The target is the growth inhibitor PemK, from Bacteroidota.

Target sequence: MMYNQGDIVIIKFPFSDLPEVKKRPALVISNDKVNCTGDYLLVQITSKIKNDGLSFKLSPEDFVNNKSLPLESYIRLHKIFLLNSNLILSKATSIKDVCLSEITKNIIKLIN

Starting minibinder sequence: SNYYAENALNSKNREDQHTYMLMVQWVHDETAPLDKGDIRRVIKKARELGFKDIARSLQAIIS

Backbone model:
Amino acid sequence: MMYNQGDIVIIKFPFSDLPEVKKRPALVISNDKVNCTGDYLLVQITSKIKNDGLSFKLSPEDFVNNKSLPLESYIRLHKIFLLNSNLILSKATSIKDVCLSEITKNIIKLIN
Amino acid sequence: SNYYAENALNSKNREDQHTYMLMVQWVHDETAPLDKGDIRRVIKKARELGFKDIARSLQAIIS
Repeated sequence: MMYNQGDIVIIKFPFSDLPEVKKRPALVISNDKVNCTGDYLLVQITSKIKNDGLSFKLSPEDFVNNKSLPLESYIRLHKIFLLNSNLILSKATSIKDVCLSEITKNIIKLIN
Repeated sequence: SNYYAENALNSKNREDQHTYMLMVQWVHDETAPLDKGDIRRVIKKARELGFKDIARSLQAIIS
């Protein structure tokens, strides 16, 4: 199944010595031009508070159908990475389009 | 915490059960370690549902 921009997916951590034991959420920020290749641009999600101005907090209202993640969640705006679908295990939830637009605007500010 | 293990055990939907069980490791890594008894109950349920990779990964956490 193809994943879409705005999906929150559960991935295998790609550089762990124990890849089968480390799973984490990530946000799909790429559109269909990228996603149709089977590769996805993702941005890291963490539950840890950082005081560097590079976090975007997800509120319960930001999730489609209020299906939130199990922990307080922050998008780490600068931690963008490419991953093949083979390392994407499932879709956990999605964020609303308004939230996705806000996040992508904040990411773009880091490179323009 | 017991909250996350409870959600994994009590969900009515197989996709939700799968997702919650995948997230048990993230919760364990990000917060204080979950009680091993809770993890063992999730392992037992994962095996009953045929989620063998999840059961193996969680078993490694408590080994």

Every structure and change in binding described here is predicted, not measured.

Would you expect editing the binder's Asp29 to Ile and Glu30 to His to loosen its hold on the target? Both sit in helix 2. Asp29 grazes the target's Lys22, while Glu30 hydrogen-bonds with the target's Ser47 and Lys48 and rests against its Leu71. Yes, the predicted hold is far looser, and the binder no longer has a reliable placement. Losing Glu30's hydrogen bonds is a plausible cause, though this design cannot separate the two edits.

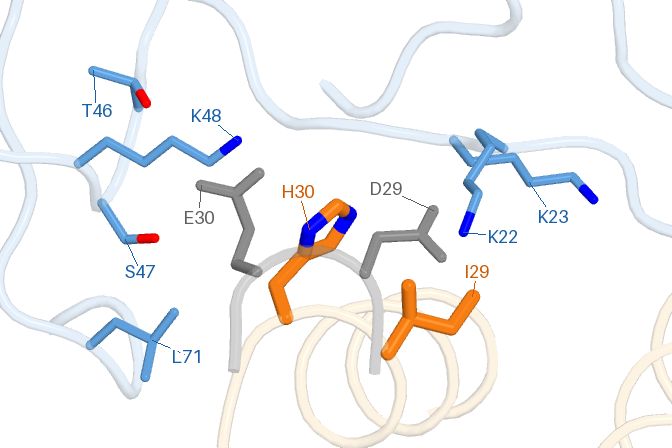
Asp29 to Ile and Glu30 to His, with old side chains in gray, new ones in orange, and target residues including Lys22, Ser47 and Lys48 in blue. These views use one predicted model apiece and draw its polar contacts as dashes; the description keeps to bonds found in a majority of the models.

What happens to complex formation if the only edit is Glu30 to Arg? In the starting design, the glutamate bonds to both the side chain and the backbone of the target's Ser47. Complex formation is predicted to be strongly disfavored, with no convincing bound arrangement. Arginine probably fails to replace glutamate as a hydrogen-bond acceptor, and it brings positive charge near the target's Lys48.

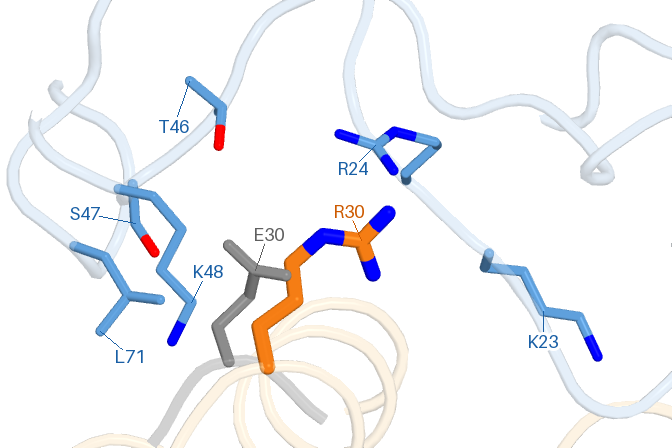
Glu30 to Arg, laid onto the earlier pose beside the target's Ser47, Lys48 and Leu71.

Is His18 to Leu worth pursuing for binding? This helix 2 histidine just brushes the target's Ser90. Yes, the design is predicted to bind better, and it becomes the best design so far. Leu18 only skims the target's Leu89, and the binder's Met23 loses contact with the target's Ile10. A less polar side chain may suit this edge, but the contacts do not really explain the gain.

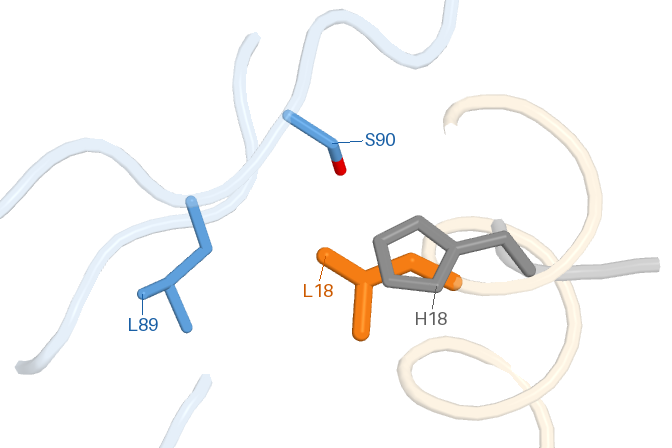
His18 to Leu, near the target's Leu89 and Ser90.

Would the binder, now carrying Leu18, bind better or worse after Trp26 to Met? The tryptophan extends from helix 2 across the target's Arg24, Pro25, Pro70 and Leu71. Far worse, according to the prediction, which finds no dependable way to seat the binder. A slim, flexible methionine probably cannot cover the surface that the broad rings do.

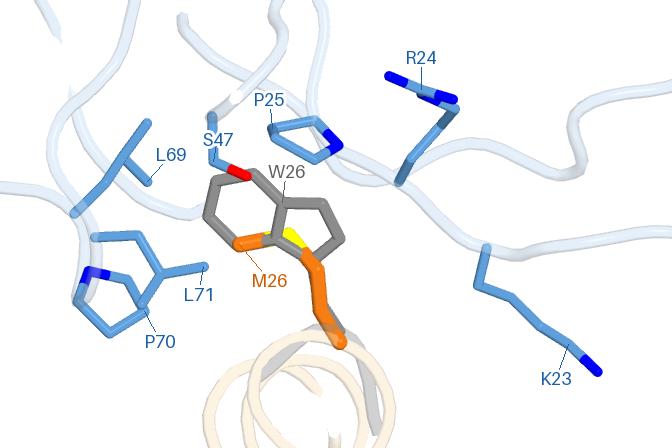
Trp26 to Met, laid onto the earlier pose among the target's Arg24, Pro25, Pro70 and Leu71.

Is binding better after Asp16 to Arg, or not? This helix 2 aspartate forms a salt bridge with the target's Lys67 in the starting design, but hardly reaches it in the best design so far. It is not: predicted binding is worse. Arg16 makes similarly faint contact, so the likely cost is placing a positive charge near the lysine.

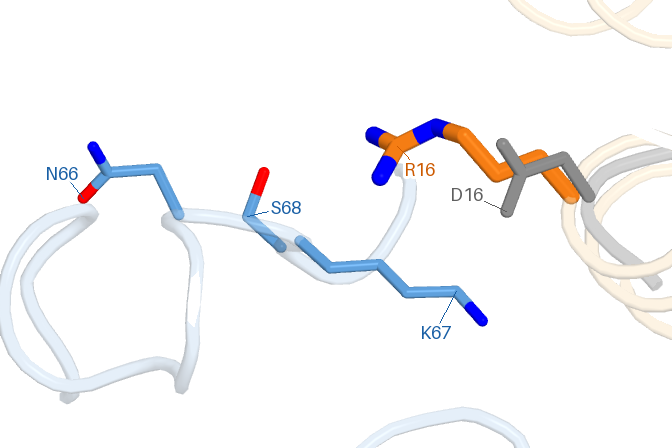
Asp16 to Arg near the target's Lys67, with the old binder laid onto the new pose.

What does Leu22 to Ile do to affinity? From helix 2, the leucine nestles against the target's Ile10, Lys23 and Leu89. It reduces the predicted affinity. Ile22 keeps the other contacts but loses Leu89, and a new hydrogen bond from the binder's Gln25 to the backbone of the target's Lys23 does not compensate. Isoleucine branches closer to the backbone, a shape that seems to fit this patch less well.

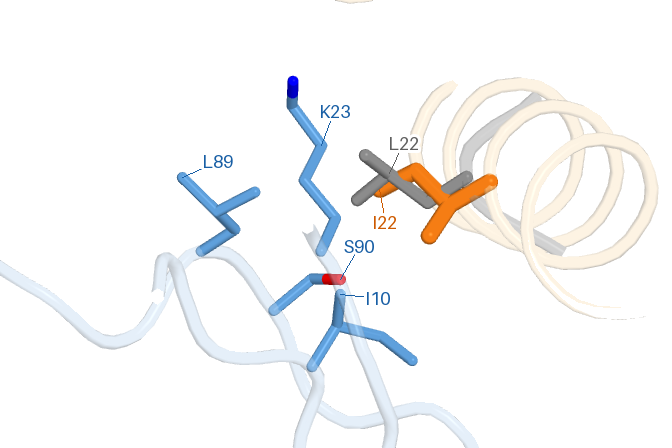
Leu22 to Ile, with the target's Ile10, Lys23 and Leu89.

Would you expect Asn10 to Arg to loosen the binder's hold? This helix 1 asparagine has no lasting contact with the target. No, the modelled hold is about the same. The arginine finds no steady partner either, which probably explains the result, and the edit is not kept.

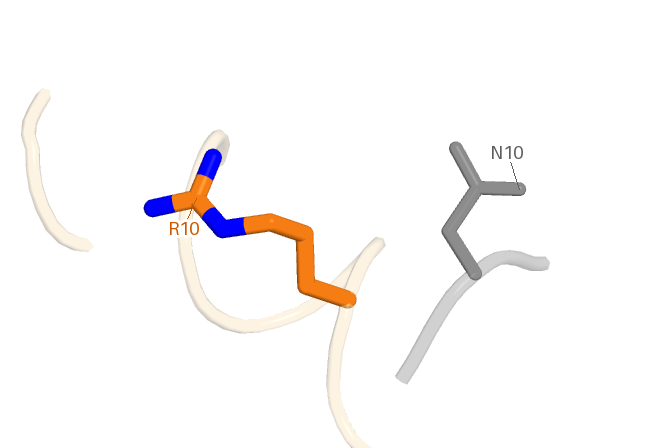
Asn10 to Arg, with the old binder laid onto the new pose and no target residue close enough to draw.

Can you predict how Glu15 to Pro affects complex formation? The glutamate lies early in helix 2, against the target's Met1. Complex formation is predicted to be heavily disfavored, and the binder's position becomes uncertain. Proline lacks the backbone hydrogen used in helical bonding, so it may distort the helix that carries most of the interface.

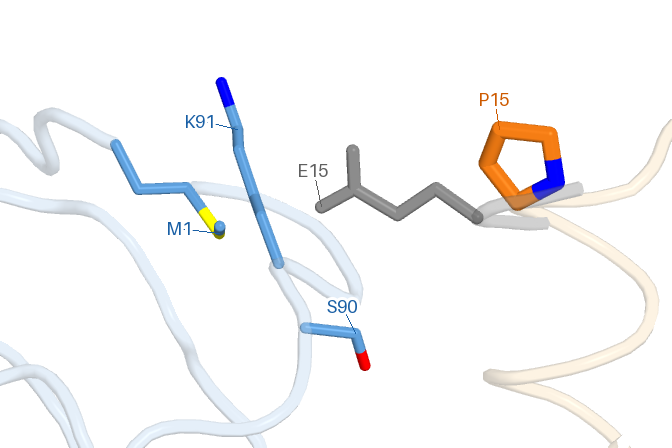
Glu15 to Pro, near the target's Met1, Ser90 and Lys91.

Is a design combining Leu22 to Arg and Glu30 to Tyr worth pursuing? On helix 2, Leu22 meets the target's Ile10, Lys23 and Leu89, and Glu30 meets its Ser47, Lys48 and Leu71. No, it is predicted to bind far worse, and no trustworthy complex emerges. Either edit could be responsible: arginine puts charge into a largely nonpolar patch, and tyrosine replaces a carboxylate with a bulky ring.

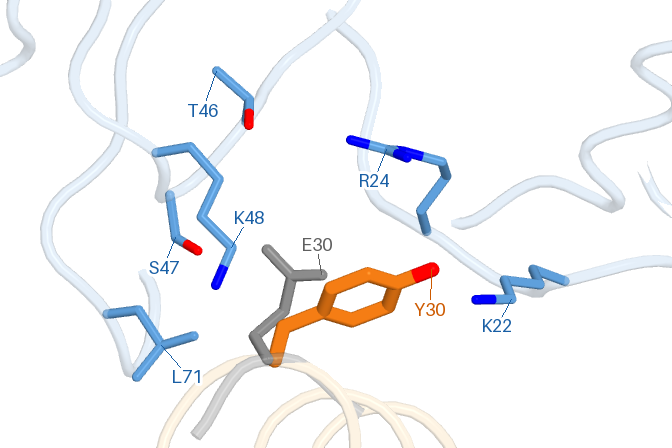
Glu30 to Tyr, laid onto the earlier pose beside the target's Ser47, Lys48 and Leu71.

Would binding be better or worse after Tyr4 to Lys and Asp53 to Ile? Tyr4, in helix 1, leans on the target's Pro70, while Asp53, in helix 4, lightly touches the target's Lys12 and Lys23. Much worse, the prediction says, leaving the bound arrangement unresolved. The cause could be the lost ring against proline, the lost negative charge near the lysines, or both.

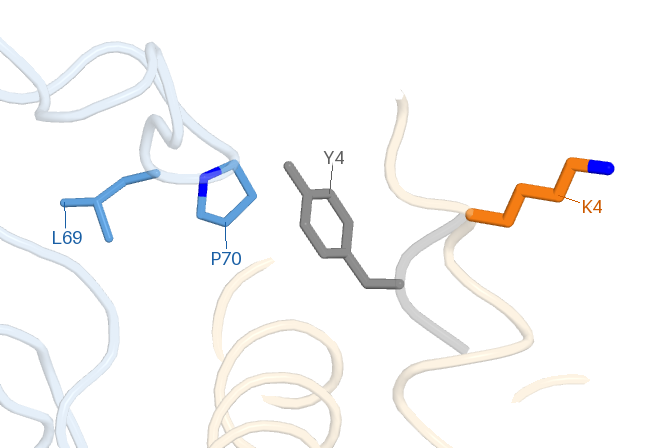
Tyr4 to Lys, laid onto the earlier pose by the target's Leu69 and Pro70.

Is binding better after Thr31 to Gly and Ser57 to Glu, or not? Thr31, in the loop after helix 2, touches the target's Leu71, and Ser57, in helix 4, hydrogen-bonds to its Lys23. Yes, predicted binding is far better, and both edits join Leu18 in the best design so far.

Glu57 forms a salt bridge with that lysine, while Gly31 makes no steady contact. The binder's Tyr4 and Met23 also gain contacts with the target's Leu69 and Ile10, respectively, and its Gln25 hydrogen-bonds to the target's Lys23. Charge pairing may help, and glycine may let the loop relax, but neither edit can be credited alone.

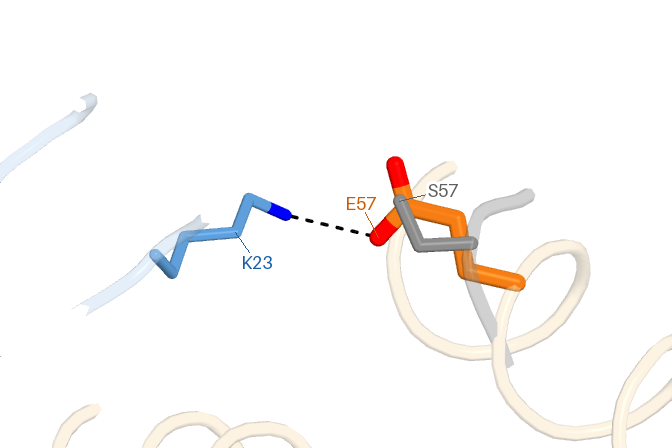
Ser57 to Glu, beside the target's Lys23.

What does Val27 to Met do to affinity? This helix 2 valine sits against the target's Pro70 and Leu71. It raises the computed affinity, so Met27 is carried forward. The methionine has the same partners, and its longer, flexible side chain may fit them more closely. The gain comes even though the binder's Tyr4 leaves the target's Leu69 and its Glu30 loses the bond to the backbone of the target's Ser47.

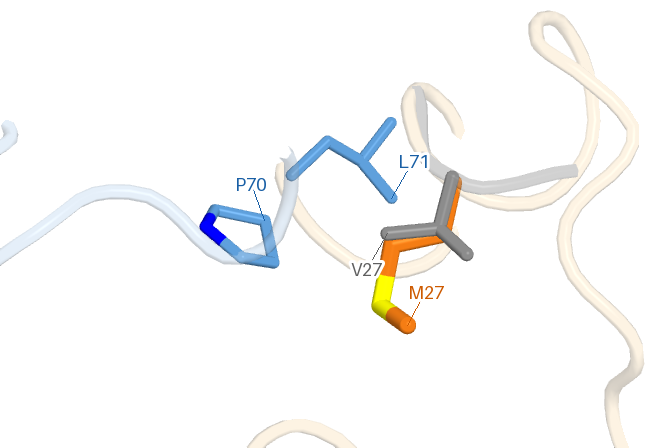
Val27 to Met, with the target's Pro70 and Leu71.

Would you expect Met23 to Leu to loosen the hold? The methionine, midway along helix 2, contacts the target's Ile10 and Pro70. No, it tightens the predicted hold, and Leu23 is kept. The partners are unchanged, so perhaps leucine fills the same space with less flexibility to give up on binding.

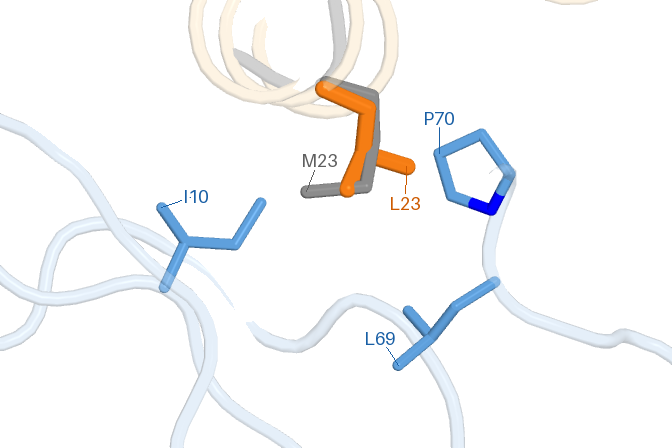
Met23 to Leu, among the target's Ile10, Leu69 and Pro70.

How would you expect Thr19 to Tyr to affect complex formation? This helix 2 threonine hydrogen-bonds to the target's Ser90 and rests on its Ala92. Complex formation is predicted to be strongly disfavored. Tyr19 loses the Ser90 bond but keeps Ala92, reaches the target's Lys67 and bonds to the backbone of its Ser68. The binder's Leu18 and Leu23 gain contacts too, so the contacts alone do not explain so large a drop. The ring may simply be too bulky here.

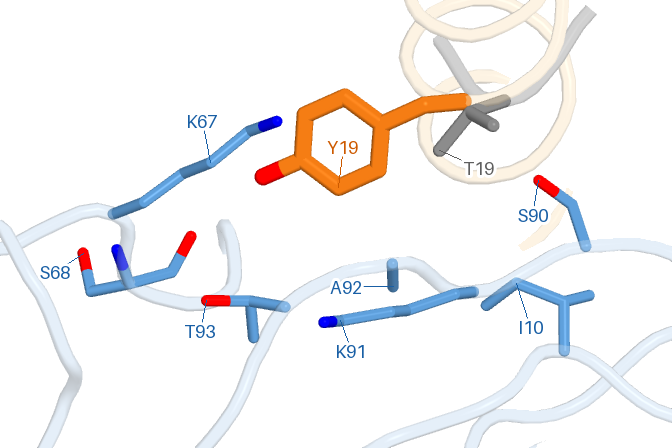
Thr19 to Tyr, with the target's Lys67, Ser68, Ser90 and Ala92.

Is Leu18 to Tyr worth pursuing? The helix 2 leucine makes only glancing contact with the target's Leu89. Not for binding, which is predicted to stay about the same, so Leu18 remains. Tyr18 touches Leu89 just as lightly, and the binder's Gln25 loses its bond to the target's Lys23. This peripheral position seems to accept a largely nonpolar side chain of either shape.

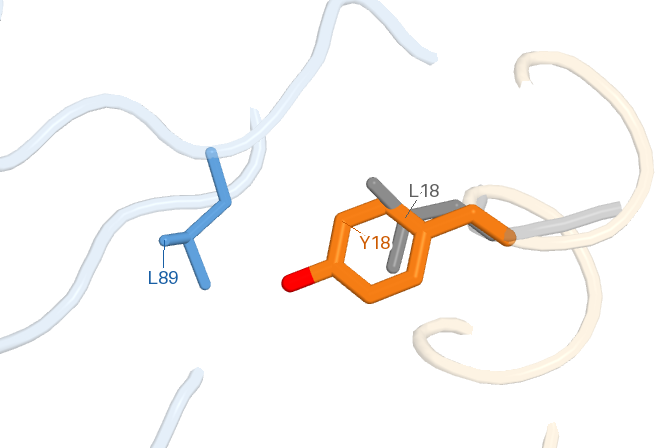
Leu18 to Tyr, near the target's Leu89.

Would the binder bind better or worse after Leu23 to Ser? This helix 2 leucine lies against the target's Ile10 and Pro70. Worse, by prediction. Ser23 scarcely reaches either, although the binder's Trp26 picks up contact with the target's Ser47. Serine is probably too small and polar for a space that both methionine and leucine can fill.

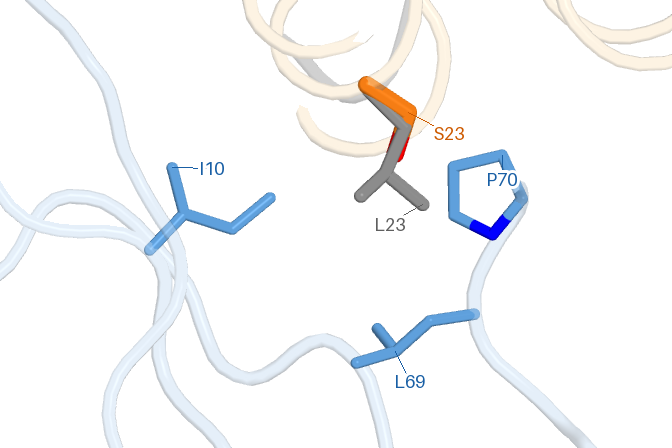
Leu23 to Ser, among the target's Ile10, Leu69 and Pro70.

Is binding better after Lys12 to Asn and Met21 to Lys, or not? Neither binder residue, the first in a loop and the second in helix 2, keeps contact with the target. It is predicted to be about unchanged, and the edits are set aside. The new side chains also stay clear. The binder's Tyr3 and Tyr4 gain contacts with the target's Lys67 and Ala92, respectively, while its Gln25 and Glu57 lose their bonds to the target's Lys23. These shifts may cancel, or those bonds may be dispensable.

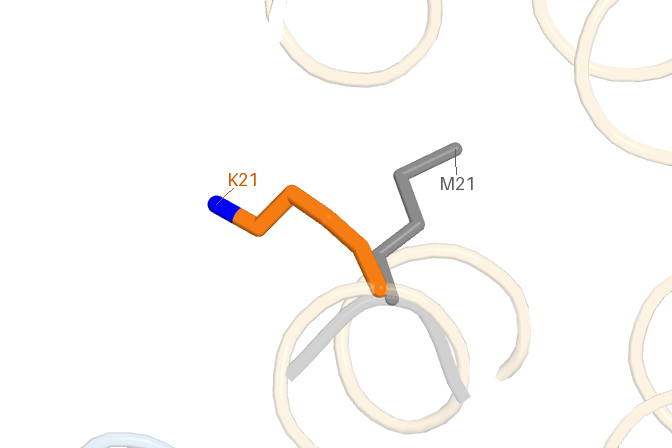
Met21 to Lys, with no target residue close enough to draw.

What does Ile54 to Val do to affinity? This helix 4 isoleucine grazes the target's Lys23. It leaves the predicted affinity about where it is, and Ile54 stays. Valine makes the same marginal contact, suggesting that the extra carbon contributes little.

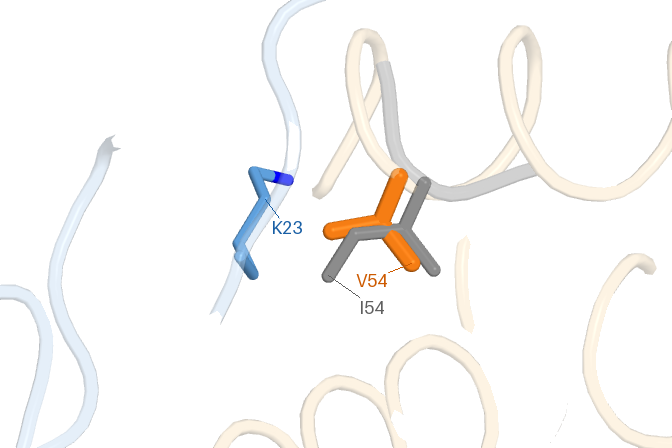
Ile54 to Val, near the target's Lys23.

The best design overall carries His18 to Leu, Met23 to Leu, Val27 to Met, Thr31 to Gly and Ser57 to Glu. It is predicted to bind far better than the start, with a confidently modelled interface.

Final sequence: SNYYAENALNSKNREDQLTYMLLVQWMHDEGAPLDKGDIRRVIKKARELGFKDIARELQAIIS

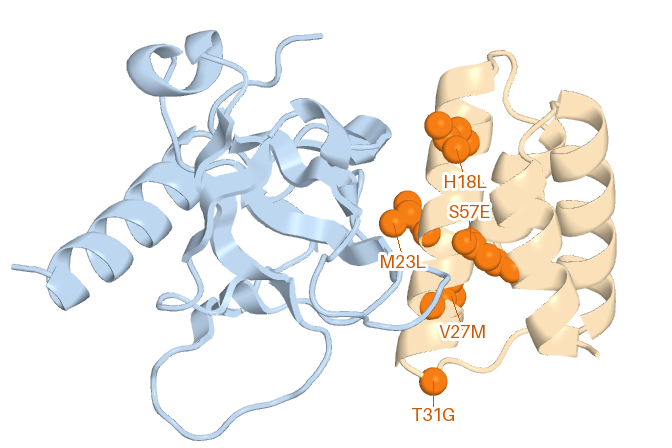
The whole final complex, with the target in pale blue, the binder in pale orange and side chains that differ from the start as orange spheres.

Against PemK, the predictions favor a helix with a well-fitted nonpolar face. On the binder, that means a broad aromatic Trp26 over the target's Arg24, Pro25, Pro70 and Leu71, leucines at 22 and 23 around the target's Ile10, and methionine rather than valine at 27. Leucine or tyrosine suits position 18, and Tyr4 adds a ring against the target's Pro70.

Around that face, they favor specific polar partners: the binder's Glu30 at the target's Ser47 and Lys48, a small Thr19 at its Ser90, and aspartate over arginine at binder position 16. Gly31 and Glu57 are favored as a pair, with Glu57 meeting the target's Lys23 despite the like charge of the target's nearby Glu20.

The predictions argue against shrinking the binder's Trp26, or placing serine at 23, isoleucine at 22, tyrosine at 19, arginine at 30 or proline at 15. The edits tried at 10, 12, 21 and 54, which have little or no target contact, offer no predicted gain.